# Design review: a minibinder for L-fuculose phosphate aldolase

The target is L-fuculose phosphate aldolase from Gammaproteobacteria.

Target sequence: MERNKLARQIIDTCLEMTRLGLNQGTAGNVSVRYQDGMLITPTGIPYEKLTESHIVFIDGNGKHEEGKLPSSEWRFHMAAYQSRPDANAVVHIMPFIARQFPFLTDRSPLFTT

Starting binder sequence: QDHILIIELTRTNDDDDRPIFRVNITVLDPDLKPEEIIVRIRTRINDDGDIMAIVRVTVRFPRGVVRVPFPATLGPGDKVVVIVPFRLPQ

All structures here are computed, and every effect on binding is a prediction drawn from them rather than a measurement.

## Step 1: Glu36 and Ile83

Think of leucine in place of both Glu36 and Ile83 in the binder as a large downgrade to predicted binding. Leu83 keeps the isoleucine's contacts, resting against target Val90 and His92 with backbone hydrogen bonds to Val91 and Ile93. Position 36 has no lasting target contact in either form. Elsewhere, binder Ile6 reaches target Arg84, while binder Arg44 loses its salt bridge to target Glu16. The local contacts do not explain the drop, and neither replacement can be blamed alone. The starting design remains the reference.

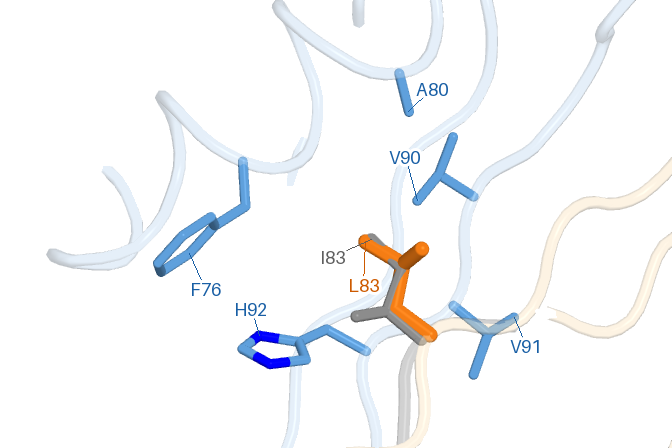
Leucine (orange) in place of binder Ile83 (gray), with target Phe76, Ala80, Val90, Val91 and His92 in blue. Each close-up shows one of several predicted models, with close polar atoms joined by dashes; some don't hold up in repeat predictions, and the text doesn't count them.

## Step 2: Arg67 and Pro71

Predicted affinity class for glutamine in place of Arg67 and alanine in place of Pro71: improved. Arg67 sits near target Arg99, another positive charge, whereas the neutral glutamine only grazes target Phe96. Pro71 lies against target Thr13, Glu16, Met17 and Leu20, and alanine keeps just the Glu16 contact. Relief of repulsion may help, as may removing a proline from a strand, but their effects are not separated. Both replacements enter the reference.

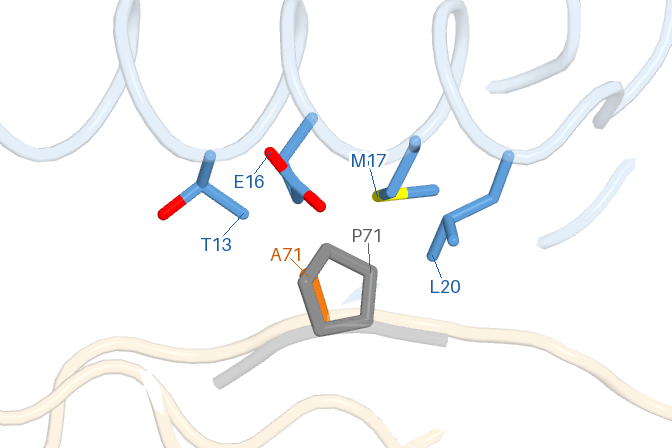
Alanine in place of binder Pro71, with target Thr13, Glu16, Met17 and Leu20.

## Step 3: Phe61

In the variant with lysine in place of Phe61, predicted recognition of the target is far poorer than in the reference. Neither side chain holds a target contact, yet the binder shifts. Binder Val65 loses its backbone pairing with target Arg99 and binder Val66 leaves target Phe96, while new contacts form at target Ile93 and Thr13. The aromatic ring may support the binder's own fold in a way a charged chain cannot. Phe61 stays.

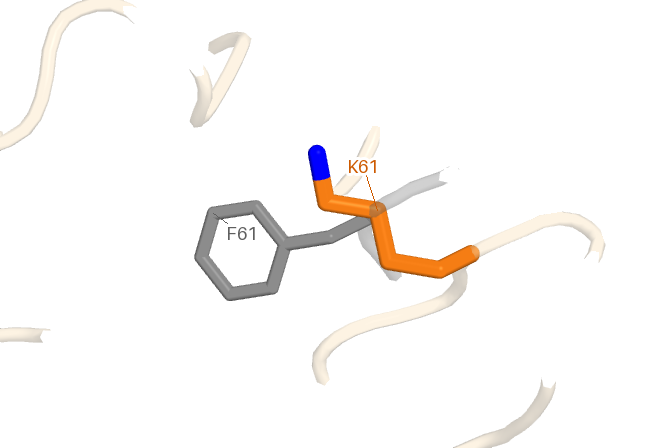
Lysine in place of binder Phe61, with no target residue near enough to draw.

## Step 4: Gln67 and Val80

This step logs leucine in place of Gln67 and glutamate in place of Val80. Predicted affinity for the target: maintained. Leu67 settles against target Phe96 and pairs with its backbone, and Glu80 touches target Val91 as well as Ala89. Binder Val66 and Val84 meanwhile give up Phe96, so the new contacts may simply substitute for old ones. Neither replacement is carried forward.

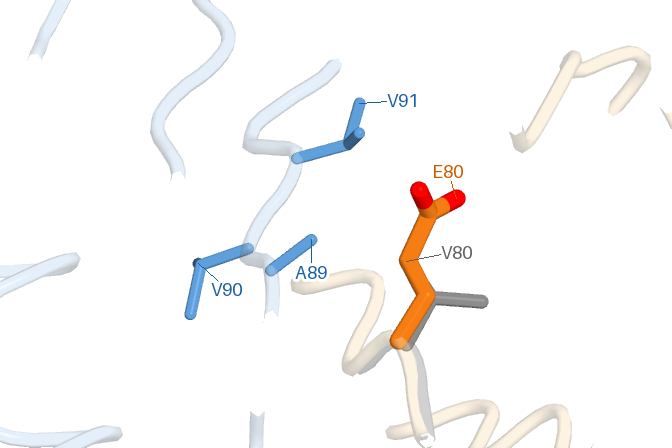
Glutamate in place of binder Val80, with target Ala89, Val90 and Val91.

## Step 5: Ile54 and Val81

Here aspartate in place of Ile54, together with phenylalanine in place of Val81, sharply lowers predicted binding. Ile54 covers target Glu16 and Leu20. Aspartate stays against both and gains a salt bridge to target Arg19, but brings a negative charge close to Glu16. Phe81 retains the valine's backbone pairing and its contact with target Arg84, and adds target Ala87, which binder Lys79 loses. A charge in a partly nonpolar patch and crowding by the ring are both plausible costs. The reference is unchanged.

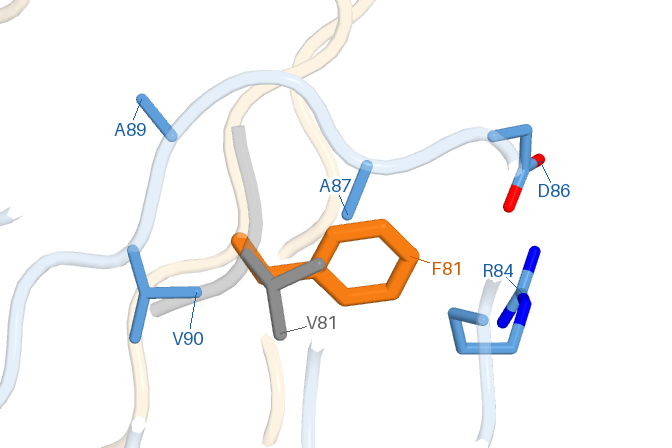
Phenylalanine in place of binder Val81, with target Arg84, Asp86, Ala87, Ala89 and Val90.

## Step 6: Ile83

When threonine in place of Ile83 is modeled, the complex with the target is destabilized. In the reference, isoleucine nestles among target Phe76, Val90 and His92. Threonine preserves the backbone pairing with target Val91 and Ile93 and hydrogen-bonds to His92, but the nonpolar packing disappears and the binder moves. The polar bonds apparently do not repay the loss of hydrophobic contact. Ile83 is retained.

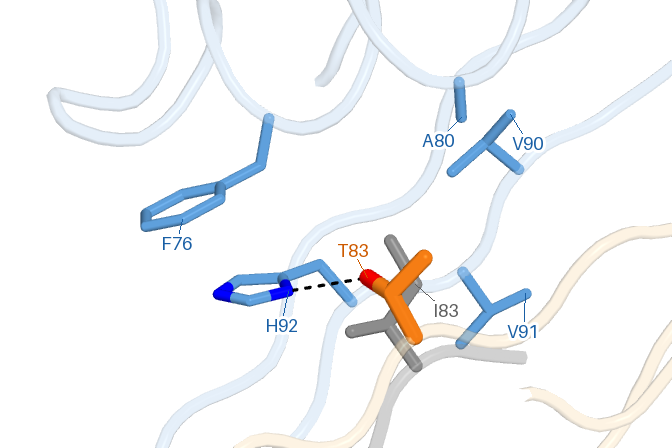
Threonine in place of binder Ile83, with target Phe76, Ala80, Val90, Val91 and His92.

## Step 7: Arg63

Think of asparagine in place of Arg63 as a neutral replacement for predicted binding. This loop arginine only brushes target Arg99, Gln100 and Phe101, and asparagine makes no persistent contact. Such glancing contacts seem to contribute little. The reference keeps Arg63.

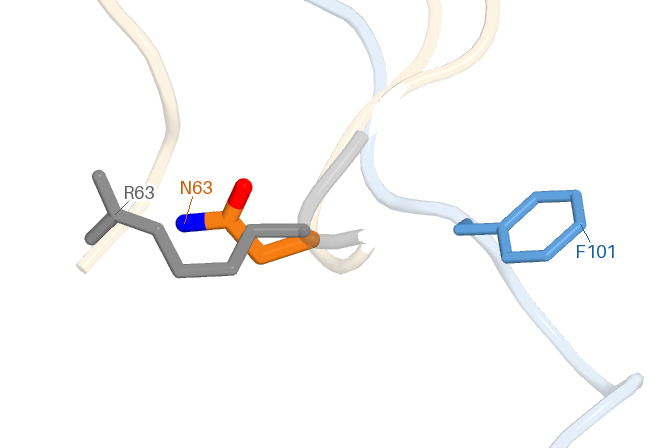
Asparagine in place of binder Arg63, with target Phe101.

## Step 8: Asp48

Expected affinity class for glutamate in place of Asp48: essentially unaltered. The loop aspartate just reaches target Arg8, while the longer glutamate finds no steady partner. Binder Val82 also loses contact with target Ile93. Extending the same charge brings no evident benefit, and Asp48 stays.

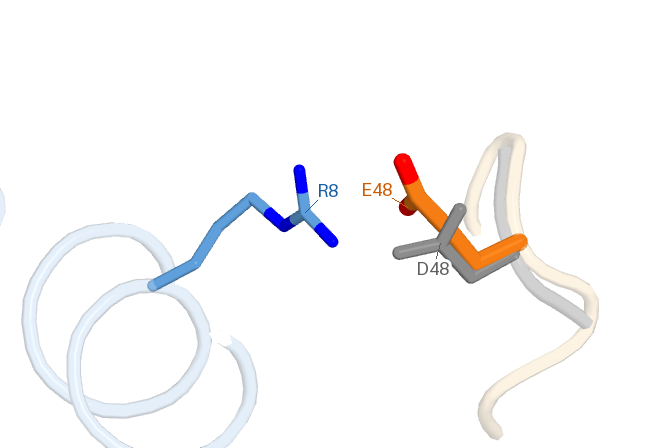
Glutamate in place of binder Asp48, with target Arg8.

## Step 9: Ile83

In the variant with tyrosine in place of Ile83, computed recognition of the target is about equal to that of the reference. Tyrosine keeps the backbone pairing and the contacts with target Phe76 and Val90, exchanges His92 for Ala80, and hydrogen-bonds to target Arg84. Set beside threonine, this suggests that the site accepts a hydroxyl provided enough nonpolar surface comes with it. The replacement is not adopted.

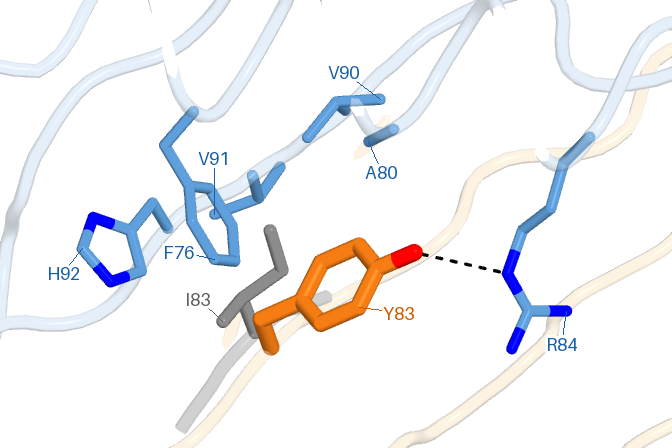
Tyrosine in place of binder Ile83, with target Phe76, Ala80, Arg84, Val90, Val91 and His92.

## Step 10: Asp50 and Thr73

This step logs glutamine in place of Asp50 and serine in place of Thr73. Modeled affinity for the target: maintained. Asp50 forms a salt bridge with target Lys5 and a hydrogen bond with target Gln9, whereas glutamine merely leans on Gln9. Thr73 also rests on Gln9, and the smaller serine only skims it and target Thr13. The lost polar bonds may be worth little because water competes for them. The reference stands.

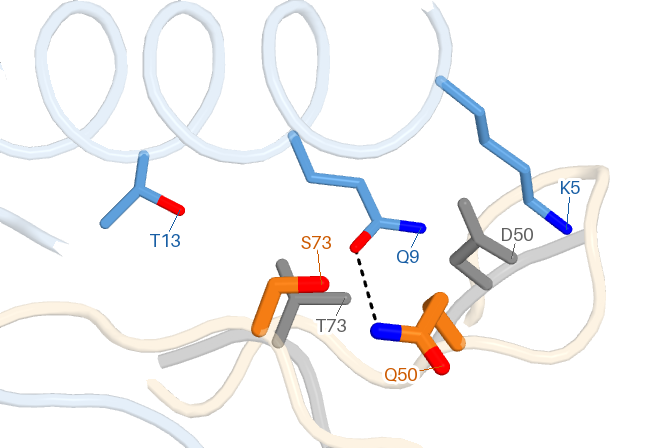
Glutamine in place of binder Asp50 and serine in place of Thr73, with target Lys5, Gln9 and Thr13.

## Step 11: Glu8 and Arg87

Here valine in place of Glu8, with asparagine in place of Arg87, lowers predicted binding. Valine cannot reproduce the glutamate's salt bridge to target Arg84. Asn87 loses the backbone hydrogen bonds to target Phe96 and Ala98, keeping only a faint touch on Ala98, and binder Pro89 also leaves that alanine. Either the missing charge pair or the loosened loop could be responsible. Both replacements are dropped.

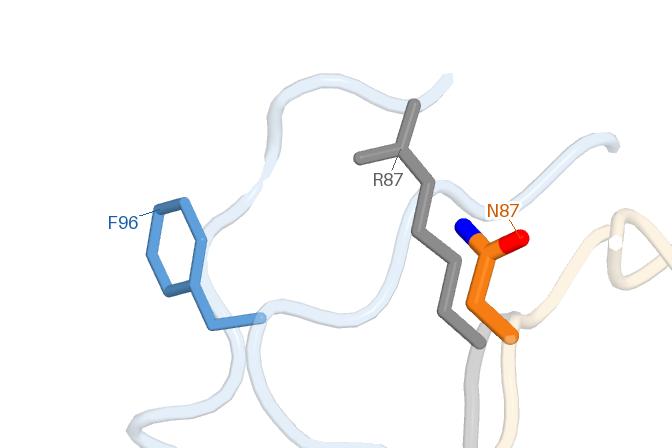
Asparagine in place of binder Arg87, with target Phe96.

## Step 12: Glu36 and Val39

When aspartate in place of Glu36 and leucine in place of Val39 are modeled, the complex is strongly destabilized. Neither strand position has a steady target contact before or after. The binder nevertheless repositions, losing its Ile83 contact with target Val90 and its Val65 pairing with target Arg99, while picking up target Pro95 and Ile97. Both new residues generally favor strands less than those they replace, so an effect through the fold is possible. The reference is kept.

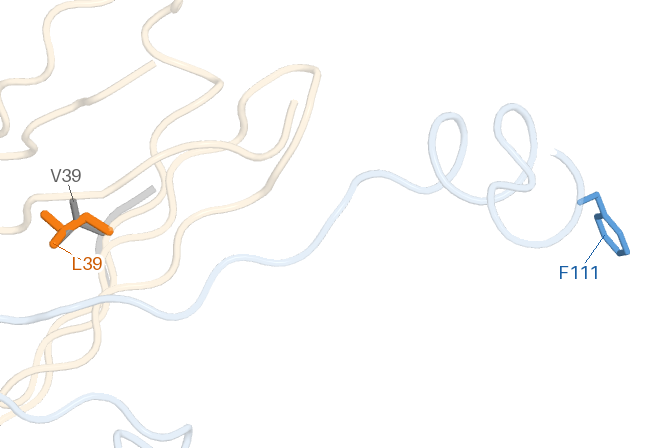
Leucine in place of binder Val39, with target Phe111.

## Step 13: Val65

Think of tyrosine in place of Val65 as neutral for expected binding. The backbone pairing with target Arg99 persists, and the ring adds contact with Arg99 and target Phe101. Extra surface against this target loop appears to earn little, so Val65 remains.

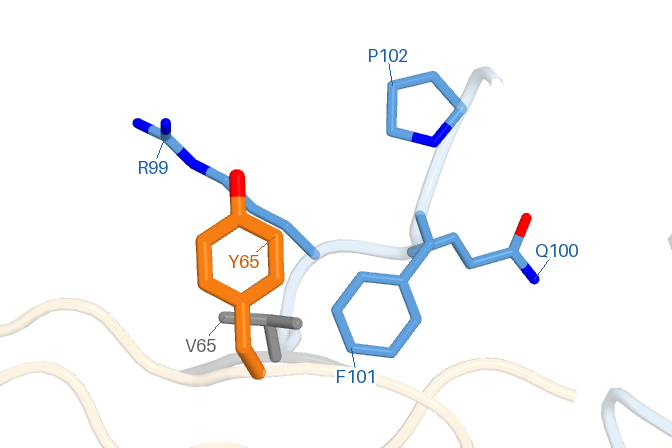
Tyrosine in place of binder Val65, with target Arg99, Gln100, Phe101 and Pro102.

## Step 14: Arg44

Predicted affinity class for leucine in place of Arg44: compromised. Arginine forms a salt bridge with target Glu16 while sitting near the positive target Arg19, and leucine engages neither. Because the replacement comes alone, it suggests that the attraction outweighs the neighboring repulsion. Arg44 stays in the reference.

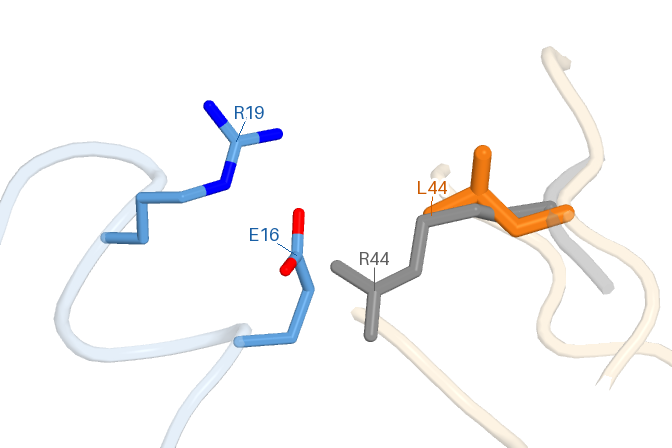
Leucine in place of binder Arg44, with target Glu16 and Arg19.

## Step 15: Met52 and Gln67

In the variant with serine in place of Met52 and tryptophan in place of Gln67, modeled recognition is much poorer than in the reference. Methionine spans target Asp12 and Glu16, a helical turn apart, and serine reaches neither. Tryptophan, like glutamine, only grazes target Phe96. The binder shifts, breaking its Arg44 bridge to target Glu16 and its Asp50 hydrogen bond to target Gln9. The contacts point toward position 52, though this pair cannot establish that. Neither replacement is kept.

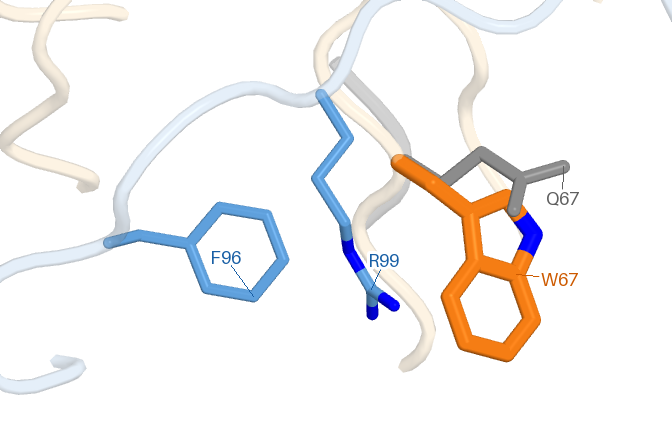
Tryptophan in place of binder Gln67, with target Phe96 and Arg99.

## Step 16: Thr58

This step logs isoleucine in place of Thr58. Predicted affinity for the target: improved. Neither residue has a lasting target contact. Elsewhere, binder Val65 switches its backbone pairing from target Arg99 to Ala98, and binder Val66 moves from target Phe96 to Pro95 and Ile97. The same rearrangement accompanies the neutral step 4, so it does not readily explain the gain. Isoleucine may instead steady the binder's sheet. Ile58 joins the reference.

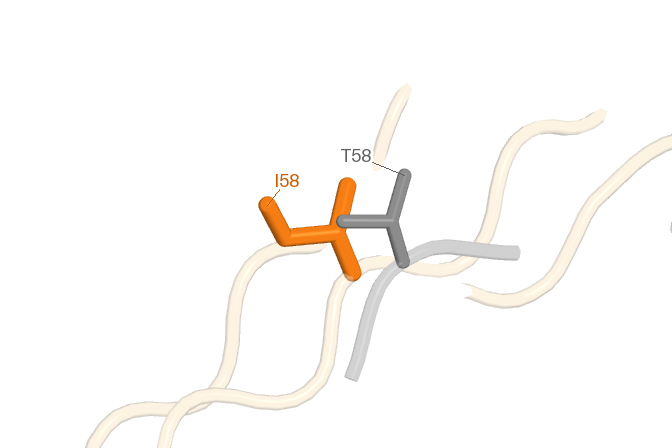
Isoleucine in place of binder Thr58, with no target residue near enough to draw.

## Step 17: Arg63 and Pro89

Here asparagine in place of Arg63, with alanine in place of Pro89, lowers computed binding. Position 63 gives up only light contacts with target Arg99 and Gln100. Pro89 lies against target Ile97 and Arg99, and alanine holds neither. Binder Val65 and Val66 also lose their recently gained contacts, although binder Arg87 now pairs with target Ala98. Since Asn63 alone is neutral on the earlier reference, losing the proline is the likelier cause. The reference does not change.

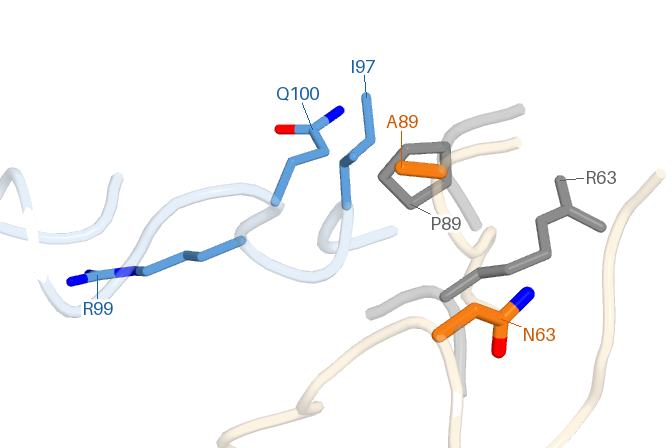
Alanine in place of binder Pro89 and asparagine in place of Arg63, with target Ile97, Arg99 and Gln100.

## Step 18: Met52

When asparagine in place of Met52 is modeled, the complex is greatly destabilized. This position loses its contact with target Asp12 and Glu16, and the binder moves. Binder Ile54 also parts from Glu16, and binder Asp50 loses its hydrogen bond to target Gln9. This single replacement echoes the serine variant: a short polar side chain seems unable to stand in for methionine lying along the helix. Met52 is retained.

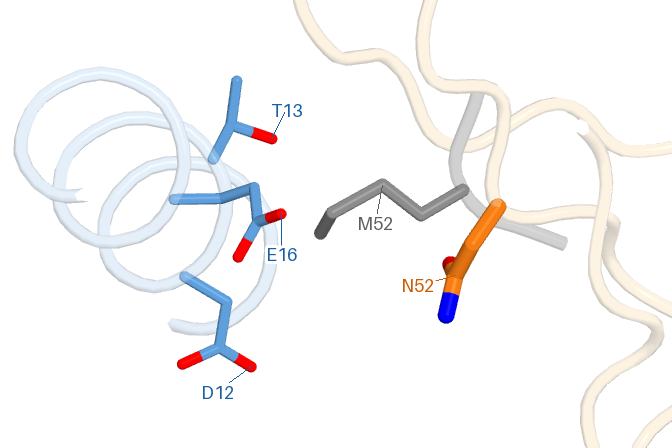
Asparagine in place of binder Met52, with target Asp12, Thr13 and Glu16.

## Step 19: Thr73

Think of phenylalanine in place of Thr73 as an upgrade to predicted binding. Threonine contacts target Gln9, while the ring covers both Gln9 and Asp12. Binder Arg42 also gains a salt bridge to target Glu16, and binder Asp48 meets target Lys5. Given that serine is tolerated in step 10, threonine probably contributes little, whereas the larger ring may seat the binder more fully on the helix. Phe73 is carried forward.

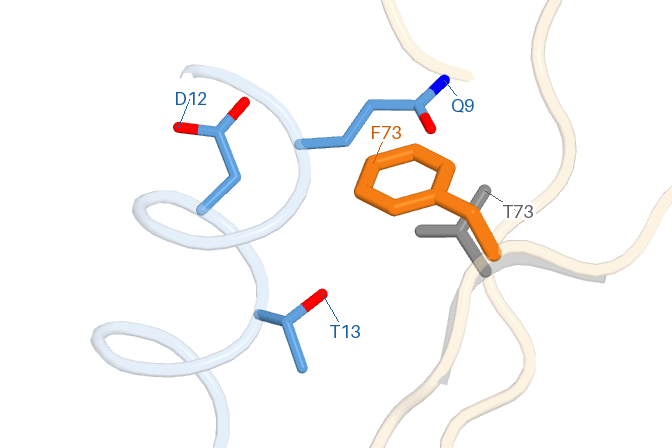
Phenylalanine in place of binder Thr73, with target Gln9, Asp12 and Thr13.

## The resulting design

The best design carries Ile58, Gln67, Ala71 and Phe73. It is predicted to bind far better than the start, and its interface is modeled with confidence.

Final binder sequence: QDHILIIELTRTNDDDDRPIFRVNITVLDPDLKPEEIIVRIRTRINDDGDIMAIVRVIVRFPRGVVQVPFAAFLGPGDKVVVIVPFRLPQ

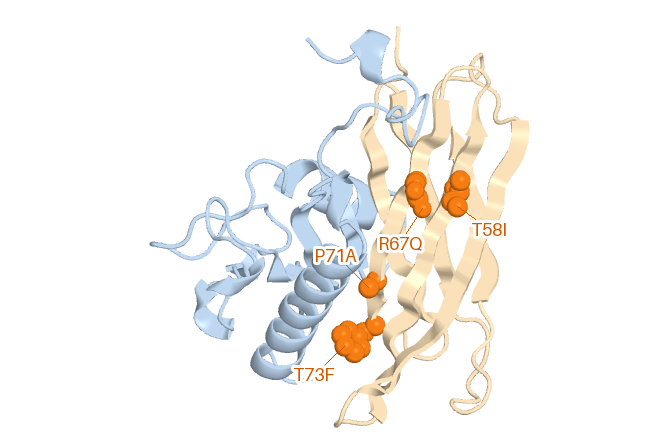
The whole final complex, with the target pale blue, the binder pale orange and the side chains that differ from the start as orange spheres.

## What this target wants from a binder

The predictions favor a binder strand, here Lys79 through Ile83, whose backbone pairs with target Asn88 through Ile93. Position 83 calls for substantial nonpolar surface against target Phe76 and Val90. Isoleucine or tyrosine serves, threonine falls short, and leucine is unresolved because it is tested only in a pair. Salt bridges from binder Glu8 to target Arg84 and binder Lys79 to target Asp86 flank this strand.

Along the target helix from Lys5 to Leu20, the models favor a long nonpolar side chain at binder position 52, a positive charge at 44 facing target Glu16, and an aromatic ring at 73. Nonpolar Ile54 and the combination of Gln67 with Ala71 also look preferable, on evidence from paired replacements. At the target loop around Ile97, binder Pro89 appears worth keeping, while added bulk at 65 brings no predicted gain.

Away from the interface, the predictions favor hydrophobic Ile58 and Phe61 in the binder. They argue against short polar residues at 52, lysine at 61 and loss of the charge at 44, and they suggest caution at 36 and 39, where replacements fare poorly but are never tested alone.